A nanobody against a helical face of a DUF47 family protein

An isoleucine on a helix, with acidic residues close by, marked this site on a DUF47 family protein from Chloroflexota. Its side chain offered a binder a nonpolar knob to enclose. All structures and outcomes here were computed predictions, untested by experiment.

Target sequence: MKDVISDLYEKITGESTSLGKLFSKIPGIEGYMERSRRREADQLLRETIAARLEEIRLQLGNVHDELGQDIIKAIDHADSFGRVDTKLMGLIGKIKDAPQGYAGFFDAVKVKEEDLARLYAFDEQMLNHVDQIEAGVAALGKAVREDGDIAGALRELDTAVDEANRTFATRGELLSGVADY

Starting nanobody sequence: EVQLVESGGGLVQPGGSLRLSCAASGRTSNVYAMGWYRQAPGKGRELVAGIIASTGSTGYADSVKGRFTISRDNAKNTLYLQMNSLRPEDTAVYYCAFLTRGSGGSVIGLRRYWGQGTLVTVSS

Modelled complex:
């Protein structure tokens, strides 16, 4: 089962990265493969991602404080900054509050290997989005400190948060597409 | 909803002074910040002076520091820009802007409102 799932995962992601690397990042996430562990594995993923995003949002708050030392820049970027922060806060809330009421996946005796591979691919894509958002906040901080392209950094960060939201929005369809015979 | 009306623009010689006014009406509670922008022909809008509503702190673009003074009269709900030692490069349409907070009291849901603009021409 794991070998087949790993092969399907690599075909889906187009990456040379194996499932073993994902399992190292979130120990216990392999629990999707066992009916009794699926709710715990899902909760572990969501809590891990949300905790990372909360830390990143604290970093964004520090960047906002630095920006506020220049009244002109603070006013000029206030609406773009607020929009990004609102989207990030909304994403964190959606991840923390995501339902586990999709009885098919969580209660299924059998789950197709392709469906498991798609769920693990989704999890890795979400971790990649977190990395991109973190890099976007770091780039924004650099632009603020070095009087760089603050507007450009905010646009790129806004895009990264939008992409994370779009990916997370597919979770319901992924879970509901899993059938138990 | 905020409505903003600018006045006080006109033609002035280099070295002269003008005072711009911006009368605000409508929902002016929850203002986060106020400012004066300008737009010269063929250029983008530039914030030249701003006030943070809660602290009264002011800031100025380097190009106008020491020459322009932003102020407000909360009783009249009016924002002012005193422009002294005017130069030909100050020629622009000047816009008043208010940034209002949404419900919840943070920068979430900020709205930026503009006036129609008032032309300032600095020329011999």
């Amino acid at each position: 089962m794991k070998d087949v799932i790993s092969d399907l995962y690599e075909k889906i992601t187009g990456e040379s990265t194996s499932l073993g690397k994902l399992f190292s990042k979130i120990p216990g996430i392999e629990g999707y493969m066992e009916r009794s562990r699926r709710r715990e594995a899902d909760q572990l993923l969501r809590e891990t991602i949300a905790a990372r995003l909360e830390e990143i949002r604290l970093q964004l708050g520090n960047v906002h404080d630095e920006l506020g030392q220049d009244i002109i820049k603070a006013i000029d970027h206030a609406d773009s900054f607020g929009r990004v922060d609102t989207k990030l806060m909304g994403l964190i809330g959606k991840i923390k509050d995501a339902p586990q009421g999709y009885a098919g996946f969580f209660d299924a005796v059998k789950v197709k290997e392709e469906d498991l591979a798609r769920l693990y691919a989704f999890d890795e894509q979400m971790l990649n989005h977190v990395d991109q958002i973190e890099a976007g906040v770091a780039a924004l901080g650099k632009a603020v400190r070095e009087d760089g392209d603050i507007a450009g950094a905010l646009r790129e960060l806004d895009t990264a948060v939008d992409e994370a939201n779009r990916t997370f929005a597919t979770r319901g369809e992924l879970l509901s597409g899993v059938a138990d015979y | 909803e905020v409505q903003l009306v600018e006045s006080g623009g006109g033609l002035v010689q280099p070295g002269g002074s003008l005072r711009l006014s911006c009368a605000a009406s409508g929902r002016t509670s929850n203002v986060y910040a106020m400012g004066w922008y300008r737009q010269a022909p063929g250029k983008g809008r530039e914030l030249v002076a701003g006030i943070i509503a809660s602290t009264g702190s002011t800031g100025y673009a380097d190009s106008v520091k020491g020459r322009f003074t932003i102020s407000r009269d909360n009783a009249k709900n009016t924002l002012y820009l005193q422009m002294n030692s005017l130069r030909p490069e100050d020629t622009a349409v000047y816009y008043c802007a208010f940034l209002t907070r949404g419900s919840g009291g943070s920068v979430i849901g900020l709205r930026r409102y503009w006036g129609q603009g008032t032309l300032v021409t600095v020329s011999s």

Numbering runs sequentially along each chain, without an antibody scheme. At the start, the binder's A33, L47, I52 and L99 surrounded that isoleucine, target I75. Binder L110 lay against target A78, and binder R112 formed a hydrogen bond to the I75 backbone and a salt bridge with target D79. Every swap was made in the binder, and each variant was compared with its parent, the best design so far.

With V to I at position 107, G to Y at 109 and R to P at 112 applied in CDR3, predicted binding was greatly reduced. No reliable pose emerged. Proline could supply neither the charge nor the hydrogen bond of arginine, a plausible cause, though the other swaps may have contributed.

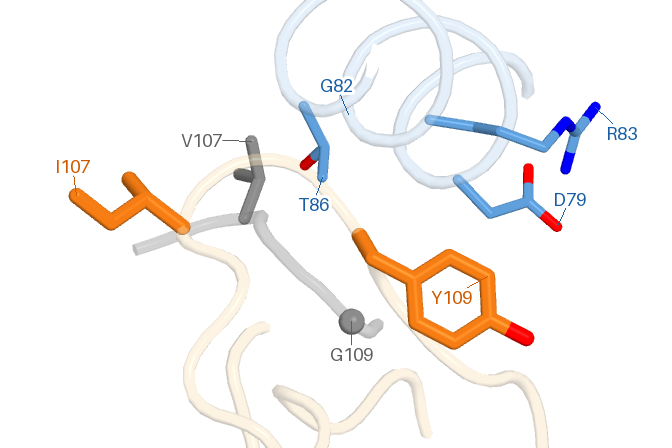
V to I at 107 and G to Y at 109 on the parent's pose near target D79, G82, R83 and T86, with old side chains gray, new ones orange and target residues blue. The close-ups each come from a single predicted structure, whose polar contacts are dashed; only those that persist from model to model count as bonds in the text.

Under M to L at position 34 in CDR1 and R to K at 112, predicted affinity went down. Residue 34 only grazed target I75 either way. Lysine kept the positive charge but lost both the backbone bond and the salt bridge, suggesting that arginine's reach and forked tip mattered.

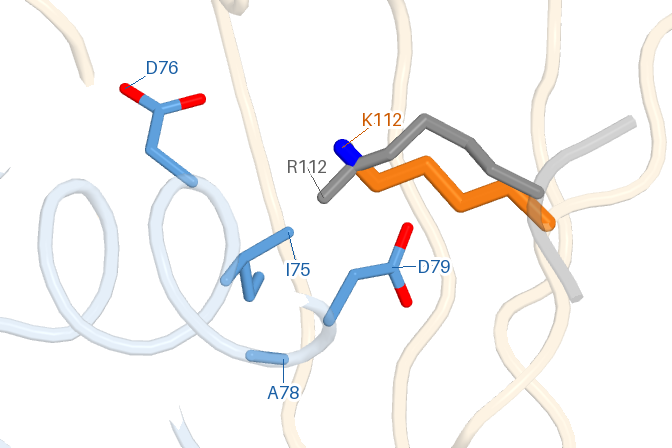
R to K at 112, with target I75, D76, A78 and D79.

For I to Y at position 52 in CDR2 and I to L at 108 in CDR3, the predicted affinity class improved. Tyrosine gave up packing on target I75, kept I71 and added a hydrogen bond to the G68 backbone. Residue 108, which had brushed target T86 and M89, now settled against H64, F81, G82 and D85. Binder A33 loosened from target I75, and binder L47 from target D76. The credit could not be divided, and both swaps entered the new parent.

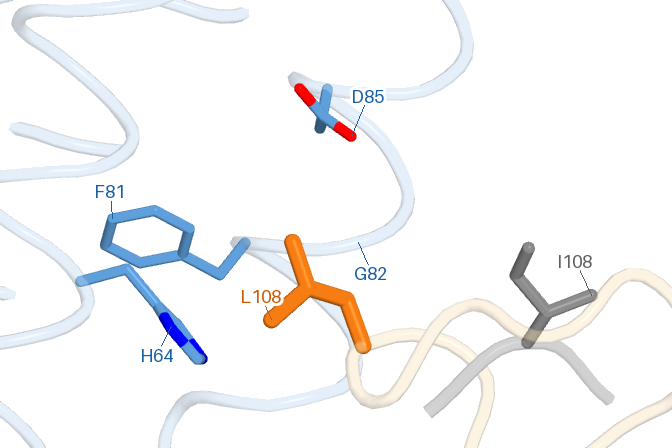
I to L at 108, with the old binder laid onto the new pose beside target H64, F81, G82 and D85.

Introducing Y to N at position 52, S to D at 57 and L to V at 110 kept predicted affinity about level. Asparagine still met target I71 but lost the G68 bond, residue 57 remained peripheral, and valine still covered target A78. New packing of binder A33 on target I75 and binder L108 on target L60 may have offset the loss. The parent was retained.

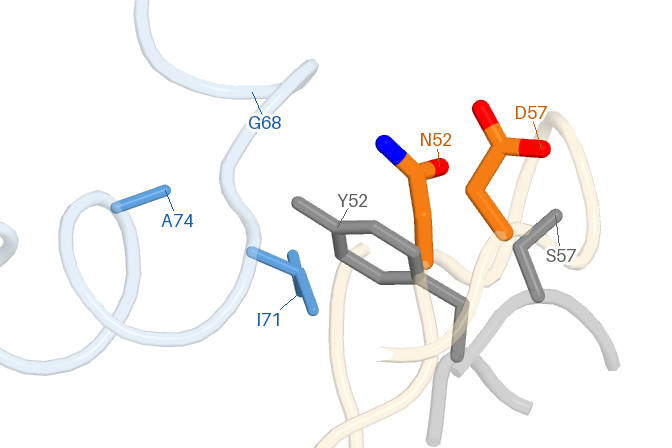
Y to N at 52 and S to D at 57, with target G68, I71 and A74.

With G to H at position 50 in CDR2 and R to K at 112 applied, predicted binding fell sharply. The complex could not be placed with confidence. Besides removing the arginine, this variant put a ring where glycine had lain close to target I71 and I72, perhaps crowding them.

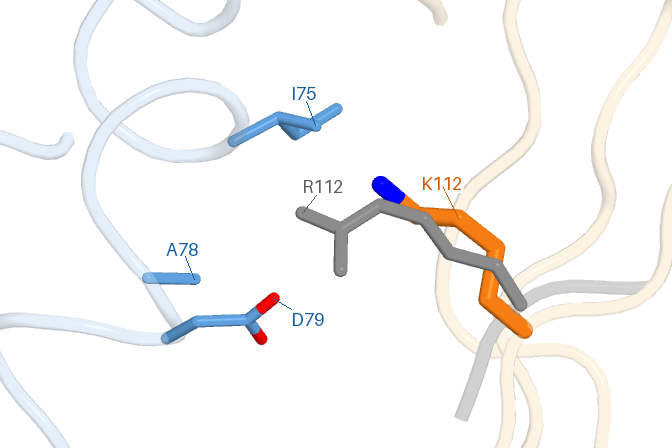
R to K at 112 on the parent's pose, with target I75, A78 and D79.

Under A to E at position 33, L to G at 99 and L to I at 108, expected affinity dropped steeply. No dependable pose was found. Glutamate brought charge toward nonpolar target I71 and I75, while glycine removed a side chain that had covered I75. Either could have spoiled the pocket.

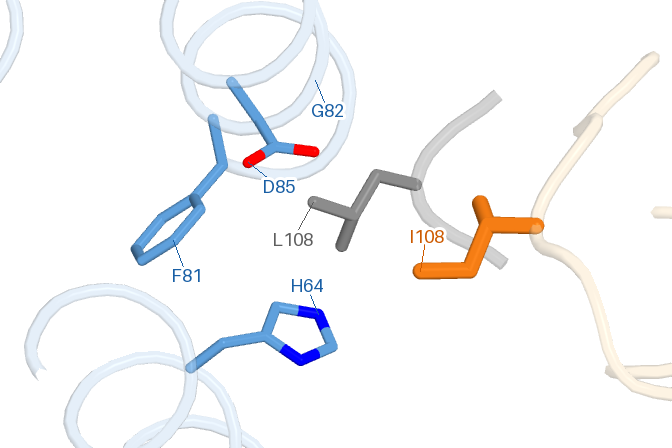
L to I at 108 on the parent's pose, with target H64, F81, G82 and D85.

For S to G at position 57 and L to M at 108, the predicted affinity class was essentially unaltered. Glycine, like serine, just skimmed target I71. Methionine preserved the packing on target H64, F81 and D85, though not G82, so this patch seemed to accept another flexible nonpolar chain. Neither swap was kept.

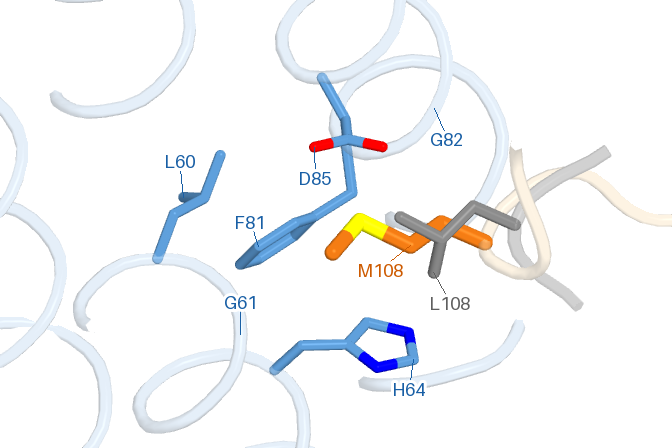
L to M at 108, with target L60, G61, H64, F81, G82 and D85.

Introducing Y to H at position 52, G to M at 59 and V to S at 107 greatly lowered predicted affinity. The pose became uncertain. Histidine may not have reproduced tyrosine's bond to target G68, and methionine added bulk where CDR2 passed near target I71 and I72.

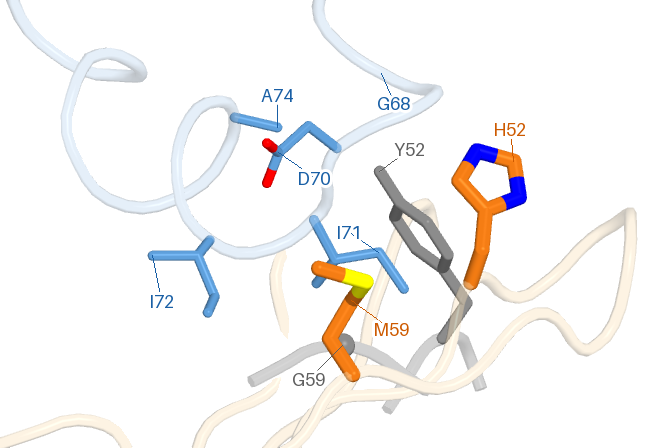
Y to H at 52 and G to M at 59, with target G68, D70, I71, I72 and A74.

With Y to K at position 52 and G to I at 59 applied, binding was presumably much weaker. Again no trustworthy pose formed. Lysine placed a charge beside target I71, and branched isoleucine replaced a glycine that may have had little room.

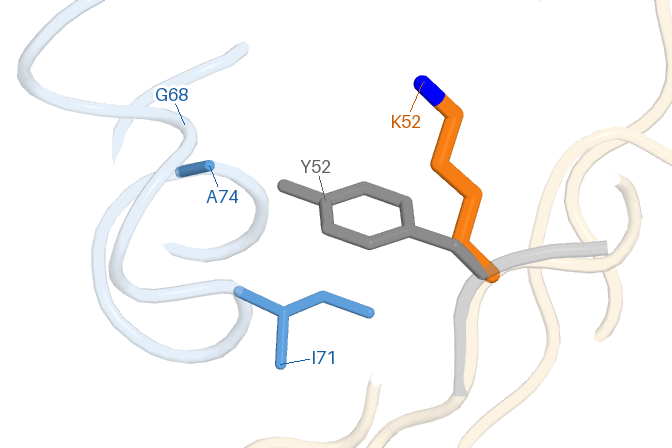
Y to K at 52 on the parent's pose, with target G68, I71 and A74.

Under Y to F at position 52, G to K at 59 and L to M at 99, computed affinity went far down. There was no credible pose to inspect. Phenylalanine lacked the hydroxyl, but the asparagine variant had tolerated losing the G68 bond. Enlarging G59 was a suspect shared with the previous two variants, although it was never tested apart from position 52.

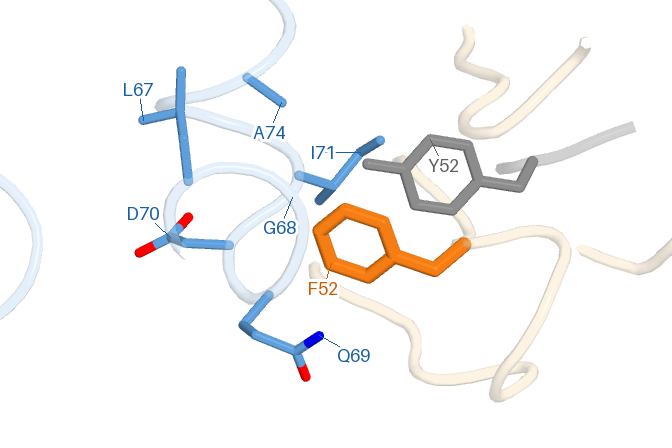
Y to F at 52, with target residues including G68, I71 and A74.

For L to I at position 108 and R to P at 112, the predicted affinity class was compromised. Isoleucine retained leucine's contacts, and binder V107 gained packing on target H64. Proline lost all steady contact, which pointed to the missing bonds with target I75 and D79.

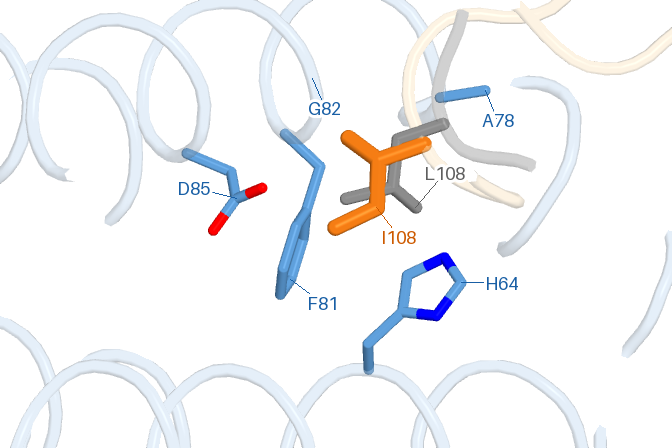
L to I at 108, with target H64, A78, F81, G82 and D85.

Introducing L to D at position 99, V to K at 107 and R to H at 112 lowered predicted affinity. Aspartate scarcely met target I75, and histidine made only a glancing contact with D79. Lysine exchanged a faint touch on target H64 for one on D85. Added packing of binder L108 on target L60 apparently could not compensate.

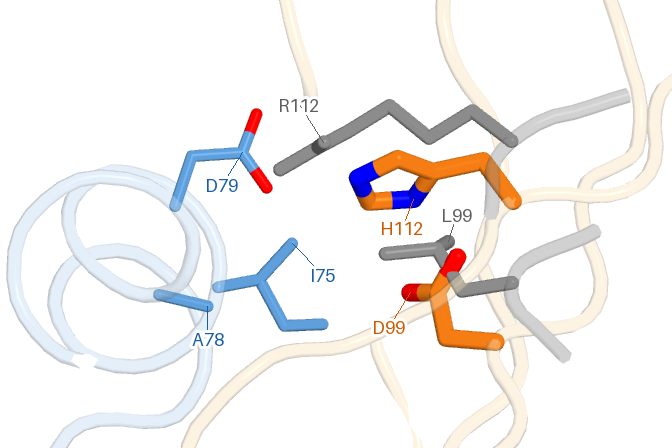
R to H at 112 and L to D at 99, with target I75, A78 and D79.

With G to S at position 50 and L to H at 110 applied, modelled binding was severely reduced. No pose was convincing. Even serine may have been too large near target I71 and I72, or histidine may have suited the methyl group of target A78 poorly.

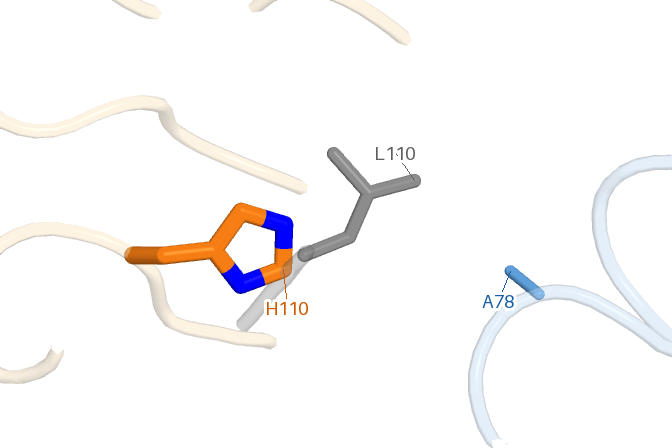
L to H at 110 on the parent's pose, with target A78.

Under V to P at position 107 and G to D at 109, predicted affinity held roughly steady. Proline traded light contact with target H64 for R57 and D85, and aspartate just reached target G82. Binder L108 gained target L60, but neither new side chain engaged firmly, and the parent stayed.

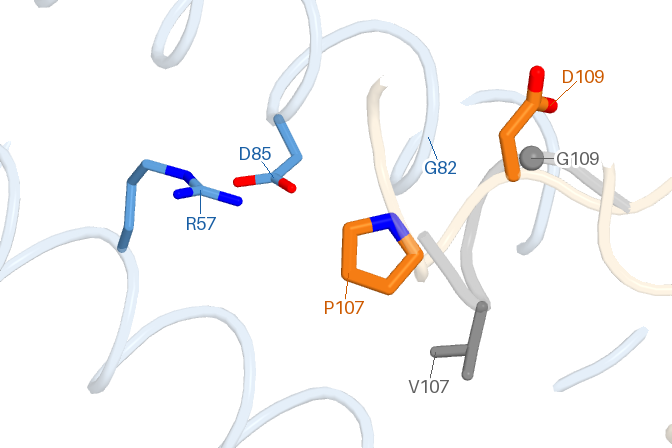
V to P at 107 and G to D at 109, with the old binder laid onto the new pose near target R57, G82 and D85.

For S to R at position 57 and V to P at 107, the predicted affinity class improved. Where serine had hardly reached target I71, arginine donated hydrogen bonds to the backbone of G68 and Q69 and lay along Q69. Proline again made only light contacts, while binder L108 spread onto target L60 and G61. The new bonds offered the likeliest explanation, though arginine was not tested alone. Both swaps were carried forward.

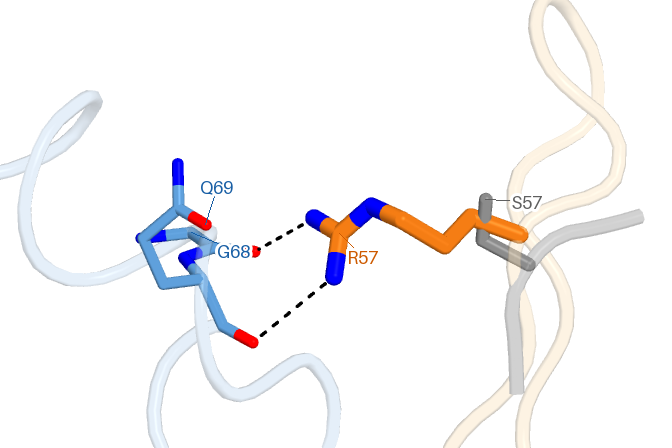
S to R at 57, with target G68 and Q69.

Introducing Y to W at position 32 in CDR1, G to V at 102 and G to E at 109 raised predicted affinity. Tryptophan's broader ring packed against target A74 and I75, which tyrosine had only brushed, and binder A33 regained I75. Glutamate formed a hydrogen bond to target T86, while residue 102 still made no steady contact. Binder L108 lost target G61, and binder L110 eased away from target A78. All three swaps joined the parent, their separate effects unresolved.

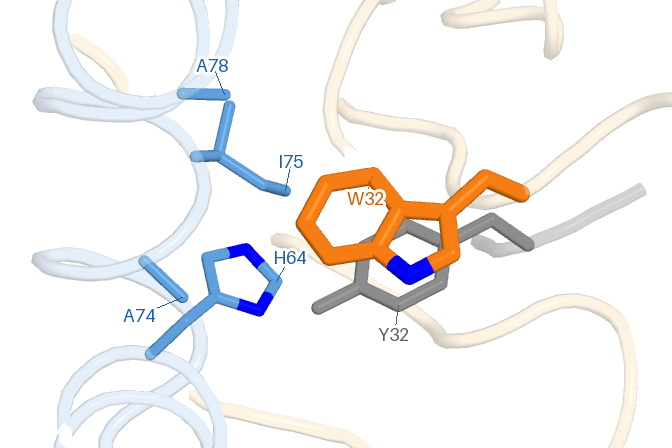
Y to W at 32, with target H64, A74, I75 and A78.

With S to D at position 29 in CDR1 and L to Y at 110 applied, binding was presumably maintained. Residue 29 had no lasting target contact in either form. Tyrosine skimmed target H64, A78 and D79 without packing firmly, and the parent was kept.

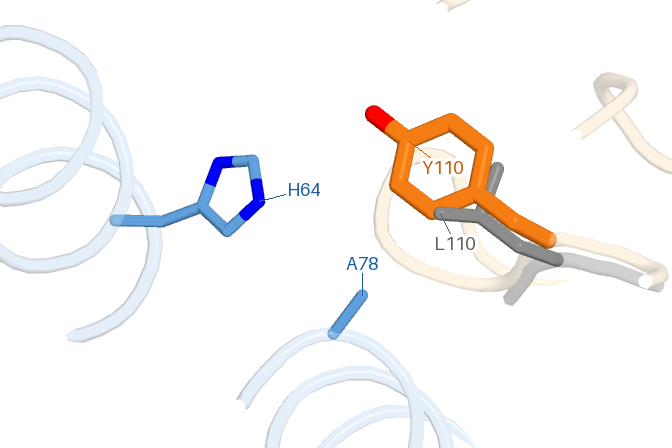
L to Y at 110, with target H64 and A78.

The best design therefore carried W32, Y52, R57, V102, P107, L108 and E109. It had a confidently modelled interface and was predicted to bind far better than the start.

Final sequence: EVQLVESGGGLVQPGGSLRLSCAASGRTSNVWAMGWYRQAPGKGRELVAGIYASTGRTGYADSVKGRFTISRDNAKNTLYLQMNSLRPEDTAVYYCAFLTRVSGGSPLELRRYWGQGTLVTVSS

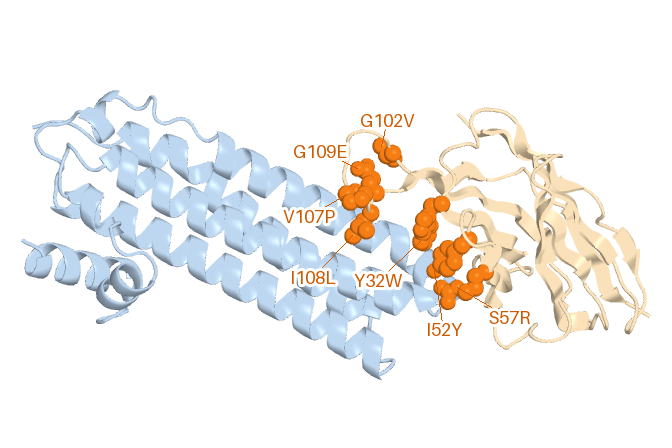
The final complex, with the target pale blue, the binder pale orange and side chains that differ from the start as orange spheres.

The predictions favored a nonpolar enclosure for target I75, built from binder W32, A33, L47 and L99, with arginine at 112 bonding to the I75 backbone and target D79. Near target G68, Q69 and I71, they favored side chains that both packed and donated hydrogen bonds, as binder Y52 and R57 did. The patch of target L60, H64, F81 and D85 suited leucine or a similar nonpolar residue at 108, flanked by hydrogen bonds from binder S106 to target D85 and binder E109 to target T86. The swaps to avoid, although each was tested only alongside others, were replacing R112, enlarging G50 or G59, and placing acidic side chains at 33 or 99.